# Substitutions in a nanobody directed at an HTH hxlR-type domain-containing protein

The starting design was a 120-residue nanobody (VHH), modelled with its three CDR loops against an HTH hxlR-type domain-containing protein. All structures were computer-generated, and all effects on binding were predicted from them rather than measured.

Target sequence: MQSTSKVCPIVATIHRIGSEWKLIIIRYLMDRPLRFNQLLRLSGADSKTLSRVLRQLEDEGLVRREVISTRPFAVEYSLTEQAQELRPVIEEMRRWGEKWIDLEAEARELAGVIDDA

Starting nanobody sequence: QVQLQESGGGLVQAGGSLRLSCAASGSIDLIDSAGWYRQAPGKQRELVAHSKPLRLPYYADSVKGRFTISRDNAKNTVYLQMNSLKPEDTAVYYCNAEIERSSGSVGEYWGQGTQVTVSS

The two are predicted to dock like this:
């Protein structure tokens, strides 16, 4: 039996939420529920990417999609209770990044991302 | 209706500092992005700084390291901290923002501008 490997909880968490787009969308939704077009404008993602990421987050039980009105038709996305528990994790990532990463140098390497706003 | 109001401009000696404020008022649901532009007499308006939530701000090369854009979402206010001011920074500074109103409509809004004058 190969019992020398086991799933590290940190690695498992990275596999579940460890994409840039997932983390960005989760972080926006931590502040308030948002509609699809609000998420598009805030994140800068194209609609195909945002749809795919929201579906993945929904399938993983991290995002809830709710119809809030039928006239006119309106849908909101919000974090599930499970996903809200990620708040301290994401806050510590922010604090660590601000402390140790030269964010201006990273922005210059990713200039296209910022200029797409 | 949504309105943007700048304040904090004035006359300052070279090397000094000013903090500009841009307060948004009205029926606001979401401020998508905000920035500061400036226009010196006889010149085209130029983007000075631009902010979008959770992204690193943009700065024009002429102001990098001296100017800092920030925002206070609870007050619907955007700031421009201007340090180490030079006579070349003399201009009218305009606030610009992309705002979703409570009605759901999204629009671009401009303030009327505030004069910054830097003397040598």
């Amino acid at each position: 039996m190969q019992s020398t490997s086991k799933v590290c909880p940190i690695v498992a968490t990275i596999h579940r939420i460890g994409s840039e787009w997932k983390l960005i969308i989760i972080r926006y939704l931590m502040d308030r529920p948002l509609r699809f077009n609000q998420l598009l404008r805030l994140s800068g993602a194209d609609s195909k990417t945002l749809s795919r990421v929201l579906r993945q987050l929904e399938d993983e039980g991290l995002v809830r999609r709710e119809v809030i009105s039928t006239r006119p038709f309106a849908v909101e996305y919000s974090l599930t209770e499970q996903a809200q528990e990620l708040r301290p994790v994401i806050e510590e990532m922010r604090r660590w990044g601000e402390k140790w990463i030269d964010l201006e140098a990273e922005a210059r390497e990713l200039a296209g991302v910022i200029d797409d706003a | 209706q949504v309105q943007l109001q700048e304040s904090g401009g004035g006359l300052v000696q070279a090397g000094g500092s000013l903090r500009l404020s841009c307060a948004a008022s009205g029926s606001i649901d979401l401020i998508d992005s905000a920035g500061w532009y400036r226009q010196a007499p006889g010149k085209q308006r130029e983007l000075v700084a631009h902010s979008k939530p959770l992204r690193l701000p943009y700065y024009a090369d002429s102001v990098k390291g001296r100017f800092t854009i920030s925002r206070d979402n609870a007050k619907n206010t955007v700031y421009l901290q201007m340090n180490s001011l030079k006579p070349e920074d003399t201009a009218v500074y305009y606030c610009n923002a992309e705002i979703e109103r409570s009605s759901g409509s999204v629009g671009e809004y401009w303030g009327q501008g505030t004069q910054v004058t830097v003397s040598s």

Residues were numbered sequentially along each chain, not by an antibody scheme. In CDR1, D29 formed salt bridges with target R32 and R35, L30 rested against target Q38 and L42, and D32 paired with target R41. In CDR2, K52 and P53 lay against target L42, L54 against target R27 and Y28, and L56 against target L103, while R55 reached the backbone of target S43. In CDR3, E100 engaged target R35, Q38 and R41, and V106 leaned on target R41.

Each variant was made from, and compared with, the best design so far, termed the template.

## R55F

The predicted outcome of R55F for engagement of the target was an improvement. The CDR2 arginine had hydrogen-bonded to the backbone of target S43, whereas phenylalanine only grazed target Y28, L42 and S43. These contacts did not readily explain the gain, although removing a positive charge near an arginine-rich surface may have helped. R55F was carried forward.

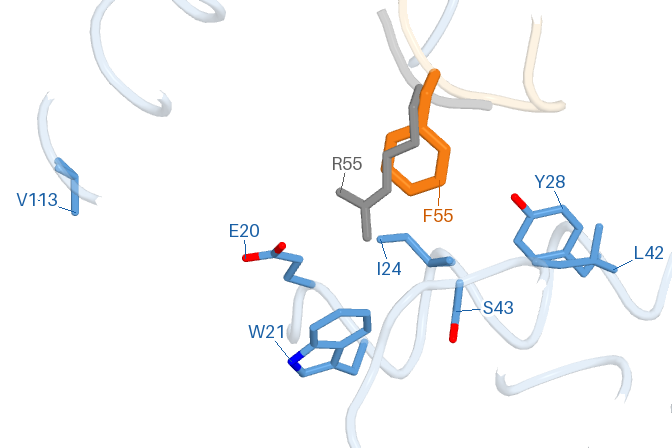
R55F near target I24, Y28, L42 and S43, with the old side chain in gray, the new one in orange and target residues in blue. Dashes in these pictures mark polar contacts in a single prediction; the description keeps to bonds found in a majority of the models.

## D32L/E100N/G104D

The D32L/E100N/G104D variant showed improved predicted binding. In CDR1, L32 gave up the salt bridge to target R41 but lay against both R41 and L42. In CDR3, N100 kept the hydrogen bond to target Q38 without the glutamate's salt bridges. Other binder residues took over the charge pairing: the new D104 reached target R35, and E98 reached target R41. The interface thus seemed to gain nonpolar contact while keeping these arginines paired, though no substitution could be credited alone. All three entered the template.

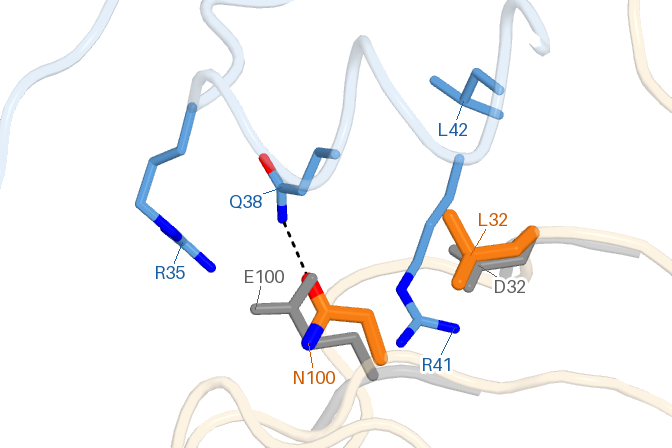
E100N and D32L with target R35, Q38, R41 and L42.

## L54I

With L54I in place, the nanobody was predicted to bind better. Isoleucine preserved the CDR2 contacts with target R27 and Y28 and added target I24. Neighboring F55 settled against target I24 and Y28, although K52 lost a hydrogen bond to the backbone of target L42. Since the two side chains are isomers, the benefit probably came from shape. L54I was retained.

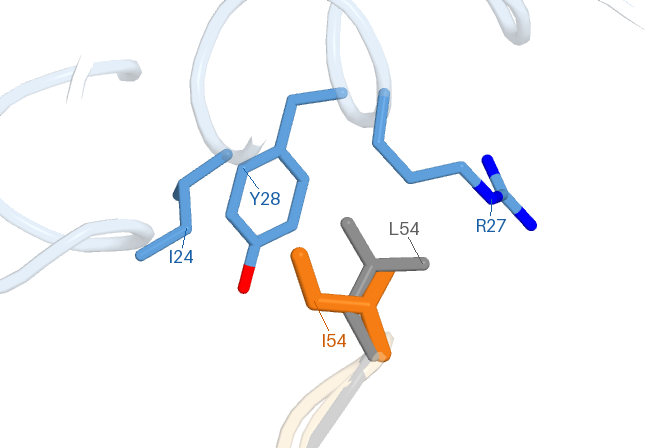
L54I beside target I24, R27 and Y28.

## L30Y/K52Y/F55W/D104W

For variant L30Y/K52Y/F55W/D104W, computed affinity decreased sharply relative to the template. No reliable binding orientation emerged, so the new contacts were unknown. Large aromatics had replaced binder L30 and K52 around target L42, F55 beside target Y28, and the acidic partner of target R35. Crowding and lost polar contacts were plausible causes. The template was unchanged.

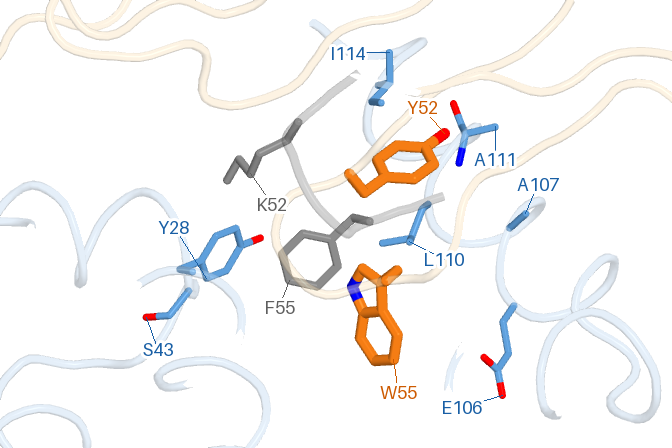
F55W and K52Y with target Y28, S43, A107 and L110.

## L32R/N100D/V106A

The predicted outcome of L32R/N100D/V106A was a large loss, and the variant was discarded. The complex could not be modelled with confidence. Binder L32 had lain against target R41 and L42, so an arginine there may have been repelled by R41. Its effect could not be separated from those of changing N100, a hydrogen-bond partner of target Q38, and shortening V106.

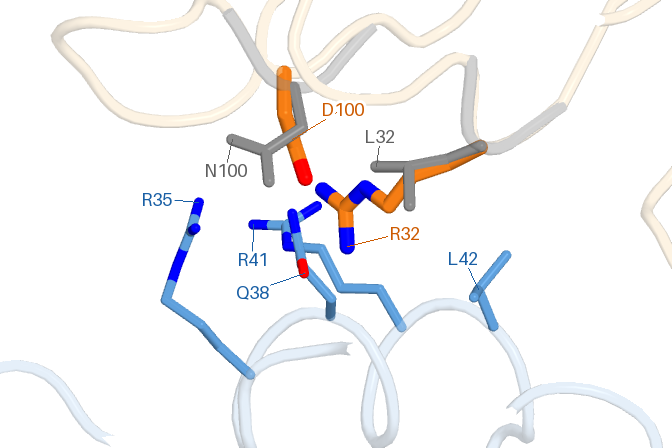
L32R and N100D overlaid on the template pose, with target R35, Q38, R41 and L42.

## L32D/I54L/N100D/D104G

The L32D/I54L/N100D/D104G variant showed greatly reduced predicted binding. Three substitutions restored starting residues: D32 only brushed target R41 and L42, L54 no longer reached target I24, and G104 could not pair with target R35. Binder D29 also lost its bridge to R35, and F55 its packing. D100 gained a salt bridge to target R41, but this apparently could not compensate. The template was kept.

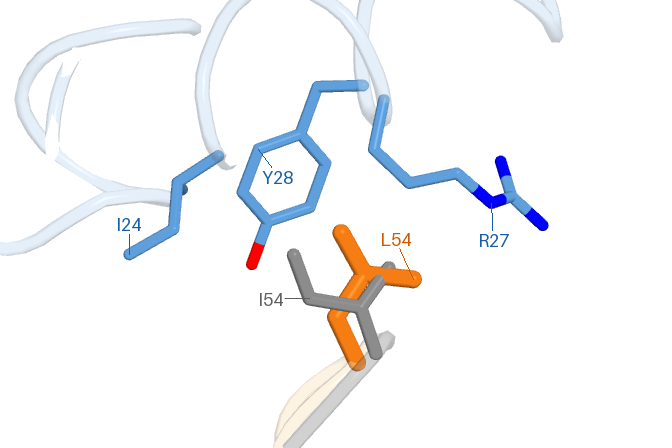
I54L beside target I24, R27 and Y28.

## D29E/L32T/N100Y/V106A

With D29E/L32T/N100Y/V106A in place, the nanobody was expected to bind far worse, and the set was not adopted. Its placement was too uncertain to assign contacts. In the template, D29 and N100 had hydrogen-bonded to target Q38, with D29 also bridging target R32 and R35. A longer acid and a bulky ring may have disturbed this network, while threonine offered less nonpolar surface than binder L32.

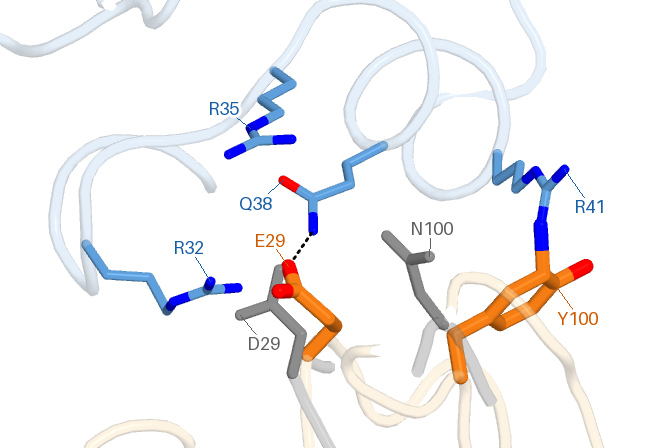
D29E and N100Y with target R32, R35, Q38 and R41.

## V106A

For variant V106A, predicted affinity roughly matched that of the template. Alanine at this CDR3 position still rested on target R41, while the surrounding polar contacts rearranged. Binder N100 switched its hydrogen bond from target Q38 to R41, D104 gained a backbone hydrogen bond to R41, and E98 lost its salt bridge. Valine's extra bulk therefore appeared dispensable, making V106A an unlikely sole cause of the earlier losses. The template retained valine.

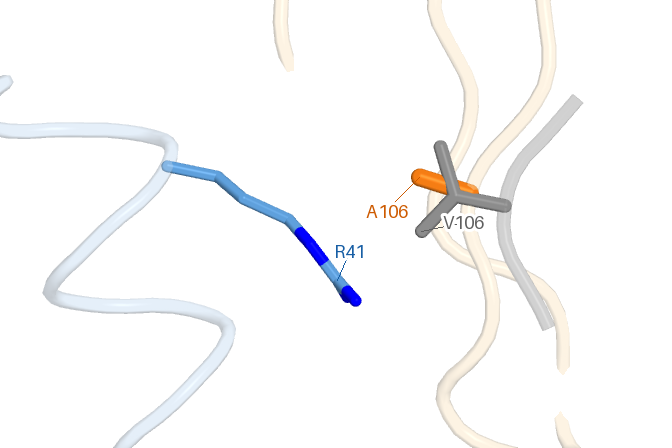
V106A beside target R41.

## L32I/K52S/I54W/F55L

The modelled outcome of L32I/K52S/I54W/F55L for binding was a large loss. No dependable complex was obtained. Serine was probably too short to reproduce the contacts of K52 with target R41 and L42, and tryptophan may have been too large for the site of I54 on the target helix. Neither explanation was tested alone, and the template stood.

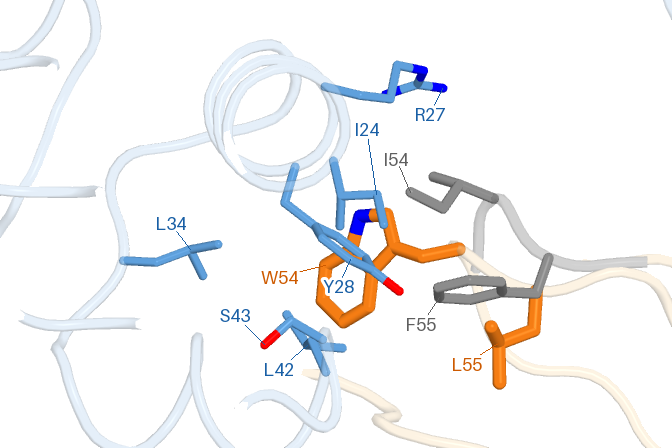
I54W and F55L overlaid on the template pose, with target I24, R27, Y28 and L42.

## L56I/R101L/S105N/V106A

The L56I/R101L/S105N/V106A variant showed improved predicted binding. In CDR2, I56 kept the contact with target L103. In CDR3, A106 stayed against target R41, N105 newly skimmed it, and L101, like the arginine before it, made no persistent contact.

Hydrogen bonds appeared from binder K52 to the backbone of target L42, from N100 to target R41, and from D104 to target N37. Meanwhile, D29 lost its salt bridge to target R35, E98 its bridge to target R41, and F55 its packing against target I24. The gain may have reflected this rearrangement or the removal of a positive charge, but could not be assigned to one substitution. All four were carried forward.

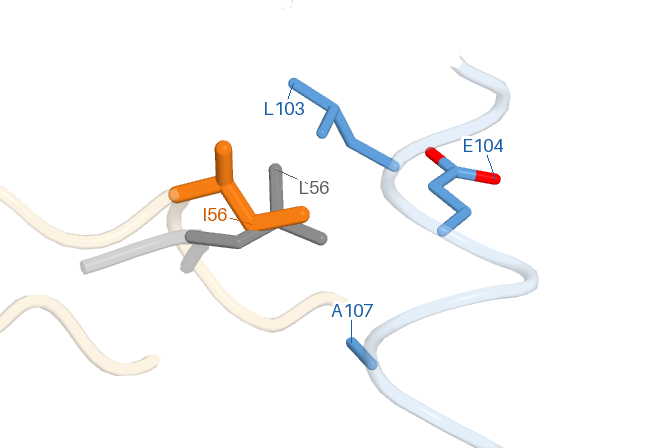
L56I with target L103, E104 and A107.

## L30Y

With L30Y in place, the nanobody was predicted to bind worse. The CDR1 leucine had fitted against target Q38 and L42; tyrosine kept L42 but exchanged Q38 for target R32. The longer, flatter side chain seemed a poorer match for this spot, and leucine was retained.

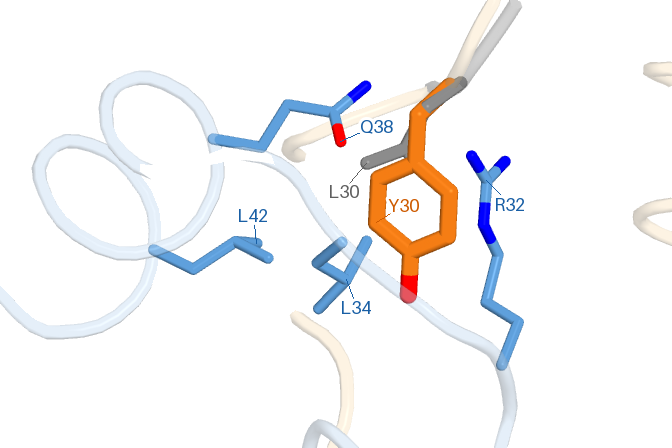
L30Y among target R32, L34, Q38 and L42.

## I54R/N100L/S102W

For variant I54R/N100L/S102W, computed affinity fell far below that of the template, which was kept. The model gave no trustworthy placement. Arginine at binder position 54 would have brought positive charge beside target R27, and leucine could not supply the side-chain hydrogen bonding of N100. Tryptophan also added bulk where S102 had only brushed target R35. Any of these might have contributed.

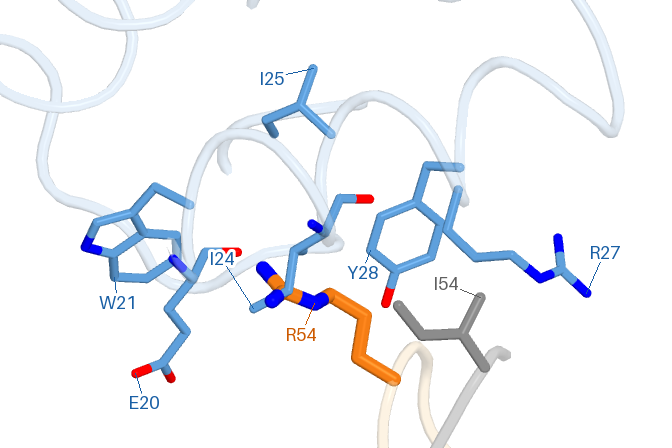
I54R overlaid on the template pose, with target I24, R27 and Y28.

## P53I/I56S/D104Q

The predicted outcome of P53I/I56S/D104Q was a large loss. I53 kept the backbone hydrogen bond to target Y28 but leaned on Y28 instead of L42, and S56 scarcely reached target L103. Binder D104 had by then formed a salt bridge with target R41 and a hydrogen bond with N37; neutral Q104 traded these for contacts with target R35 and Q38. Binder L30 and K52 also lost contacts. Weaker packing and lost charge pairing may both have mattered, and the variant was dropped.

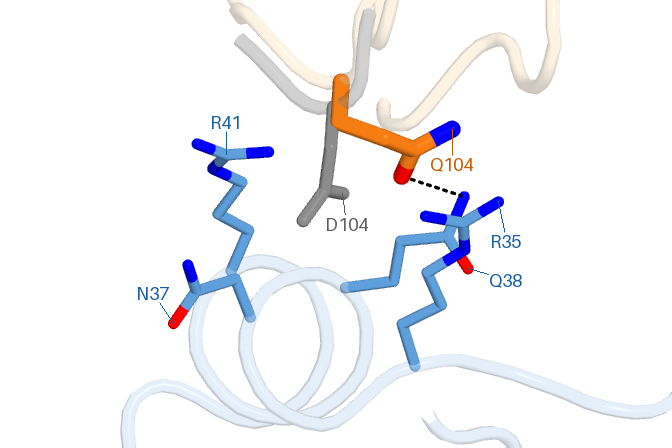
D104Q with target R35, N37, Q38 and R41.

## I54V

The I54V variant showed essentially unchanged predicted binding. Valine maintained contact with target R27 and Y28 but fell short of I24, which binder F55 now covered. This compensation may explain the tolerance. Together with L54I, the result suggested a preference for compact β-branched side chains here. Isoleucine remained in the template.

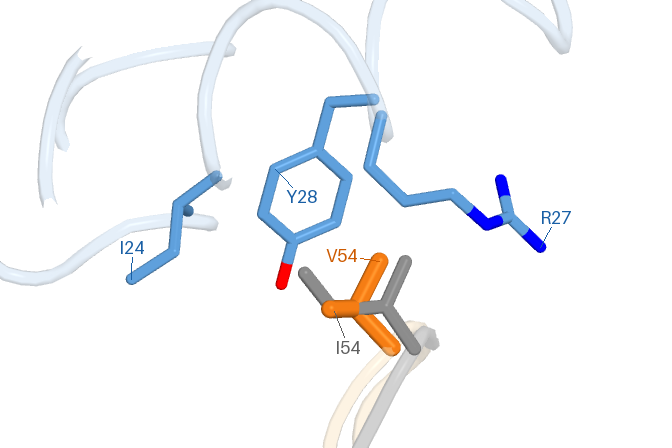
I54V beside target I24, R27 and Y28.

## D29T/L30E/P53Y/I54K

With D29T/L30E/P53Y/I54K in place, the nanobody was expected to bind far worse. No credible interface could be modelled. The set removed the acid facing target R32, placed charges at the nonpolar positions of L30 and I54, and replaced the compact proline beside target L42. The individual costs were unresolved, and none of the substitutions was kept.

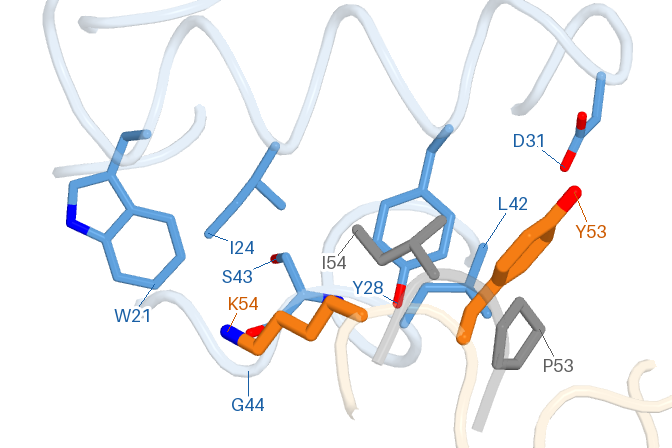
I54K and P53Y overlaid on the template pose, with target I24, Y28 and L42.

## D29A

For variant D29A, predicted affinity decreased greatly relative to the template. The CDR1 aspartate had made a salt bridge and a backbone hydrogen bond with target R32, as well as a hydrogen bond with target Q38. With alanine, the nanobody could no longer be placed reliably, suggesting that this polar side chain anchored the loop. D29 was retained.

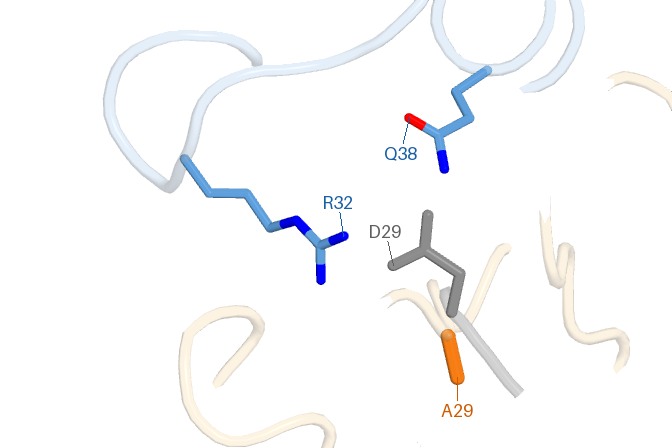
D29A with target R32 and Q38.

## D29N

The computed outcome of D29N for engagement of the target was a loss, though a smaller one than with alanine. Asparagine hydrogen-bonded to target R32 and Q38 but could not form the salt bridge, and binder D104 also lost its bridge to target R41. Hydrogen bonding thus appeared to supply part of the aspartate's contribution, with charge adding to it. The template was unchanged.

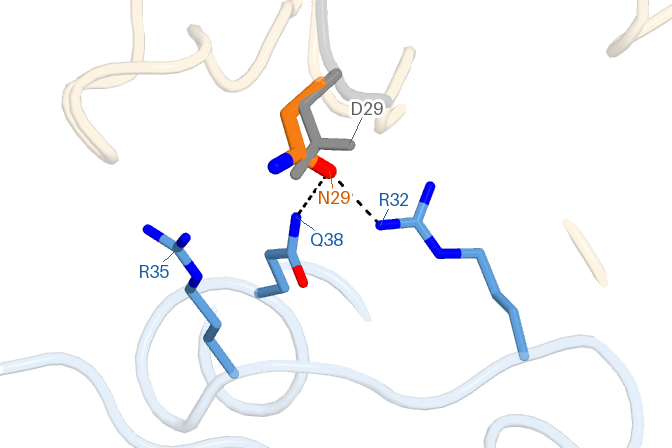
D29N with target R32, R35 and Q38.

## L30T

The L30T variant showed greatly reduced predicted binding and was not adopted. Threonine hydrogen-bonded to target R32 but gave up the leucine's packing against target Q38 and L42, and binder N100 also lost its packing against Q38. Since tyrosine had preserved the L42 contact and cost less, nonpolar coverage of this patch seemed important.

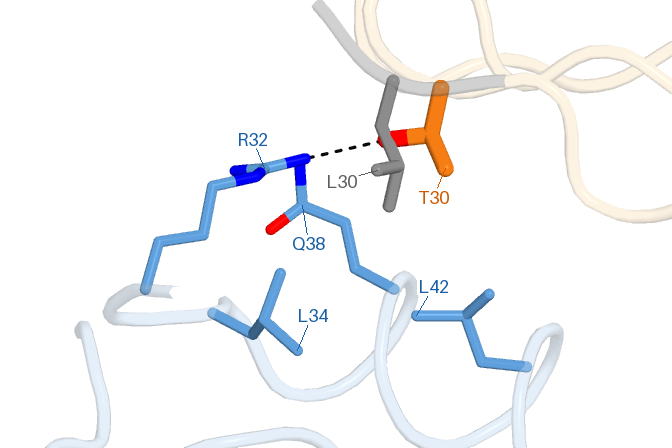
L30T among target R32, L34, Q38 and L42.

## Final design: D32L/L54I/R55F/L56I/E100N/R101L/G104D/S105N/V106A

The best design was the template established by L56I/R101L/S105N/V106A. It was predicted to bind far better than the starting nanobody, and its interface was modelled with confidence. Beyond the CDR contacts, framework K64 formed a salt bridge with target E104 while lying near the like-charged target R108.

Final nanobody sequence: QVQLQESGGGLVQAGGSLRLSCAASGSIDLILSAGWYRQAPGKQRELVAHSKPIFIPYYADSVKGRFTISRDNAKNTVYLQMNSLKPEDTAVYYCNAEINLSSDNAGEYWGQGTQVTVSS

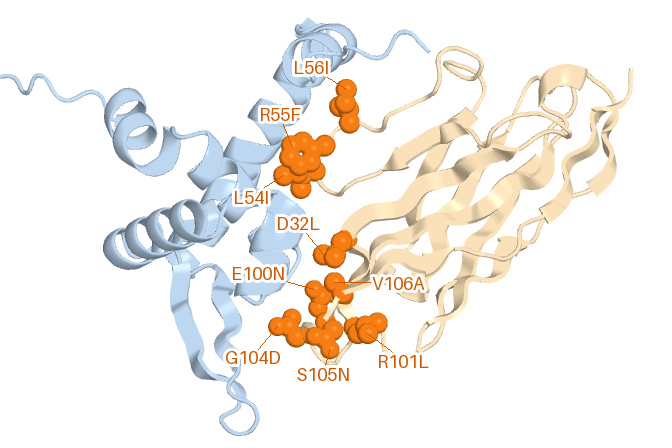
The whole final complex, with the target in pale blue, the nanobody in pale orange and side chains that differ from the start as orange spheres.

The predictions favored a binder that paired the target's arginines with well-placed acids and covered the adjacent helical surfaces with medium-sized nonpolar side chains. Single substitutions gave the firmest evidence, supporting aspartate at binder position 29 against target R32 and Q38, leucine at 30 against target Q38 and L42, isoleucine or valine at 54 against target R27 and Y28, and phenylalanine over arginine at 55.

Combined substitutions gave less direct support for binder L32, K52 and P53 around target L42, an aliphatic residue at 56 against target L103, and N100 and D104 near target N37, Q38 and R41. Binder position 106 accepted valine or alanine.

The predictions disfavored neutralizing binder D29 and replacing L30 with either a small polar residue or an aromatic one. Variants that put positive charge at binder position 32 or 54, or several bulky aromatics into the interface, also fared poorly, although those changes were only examined in combination.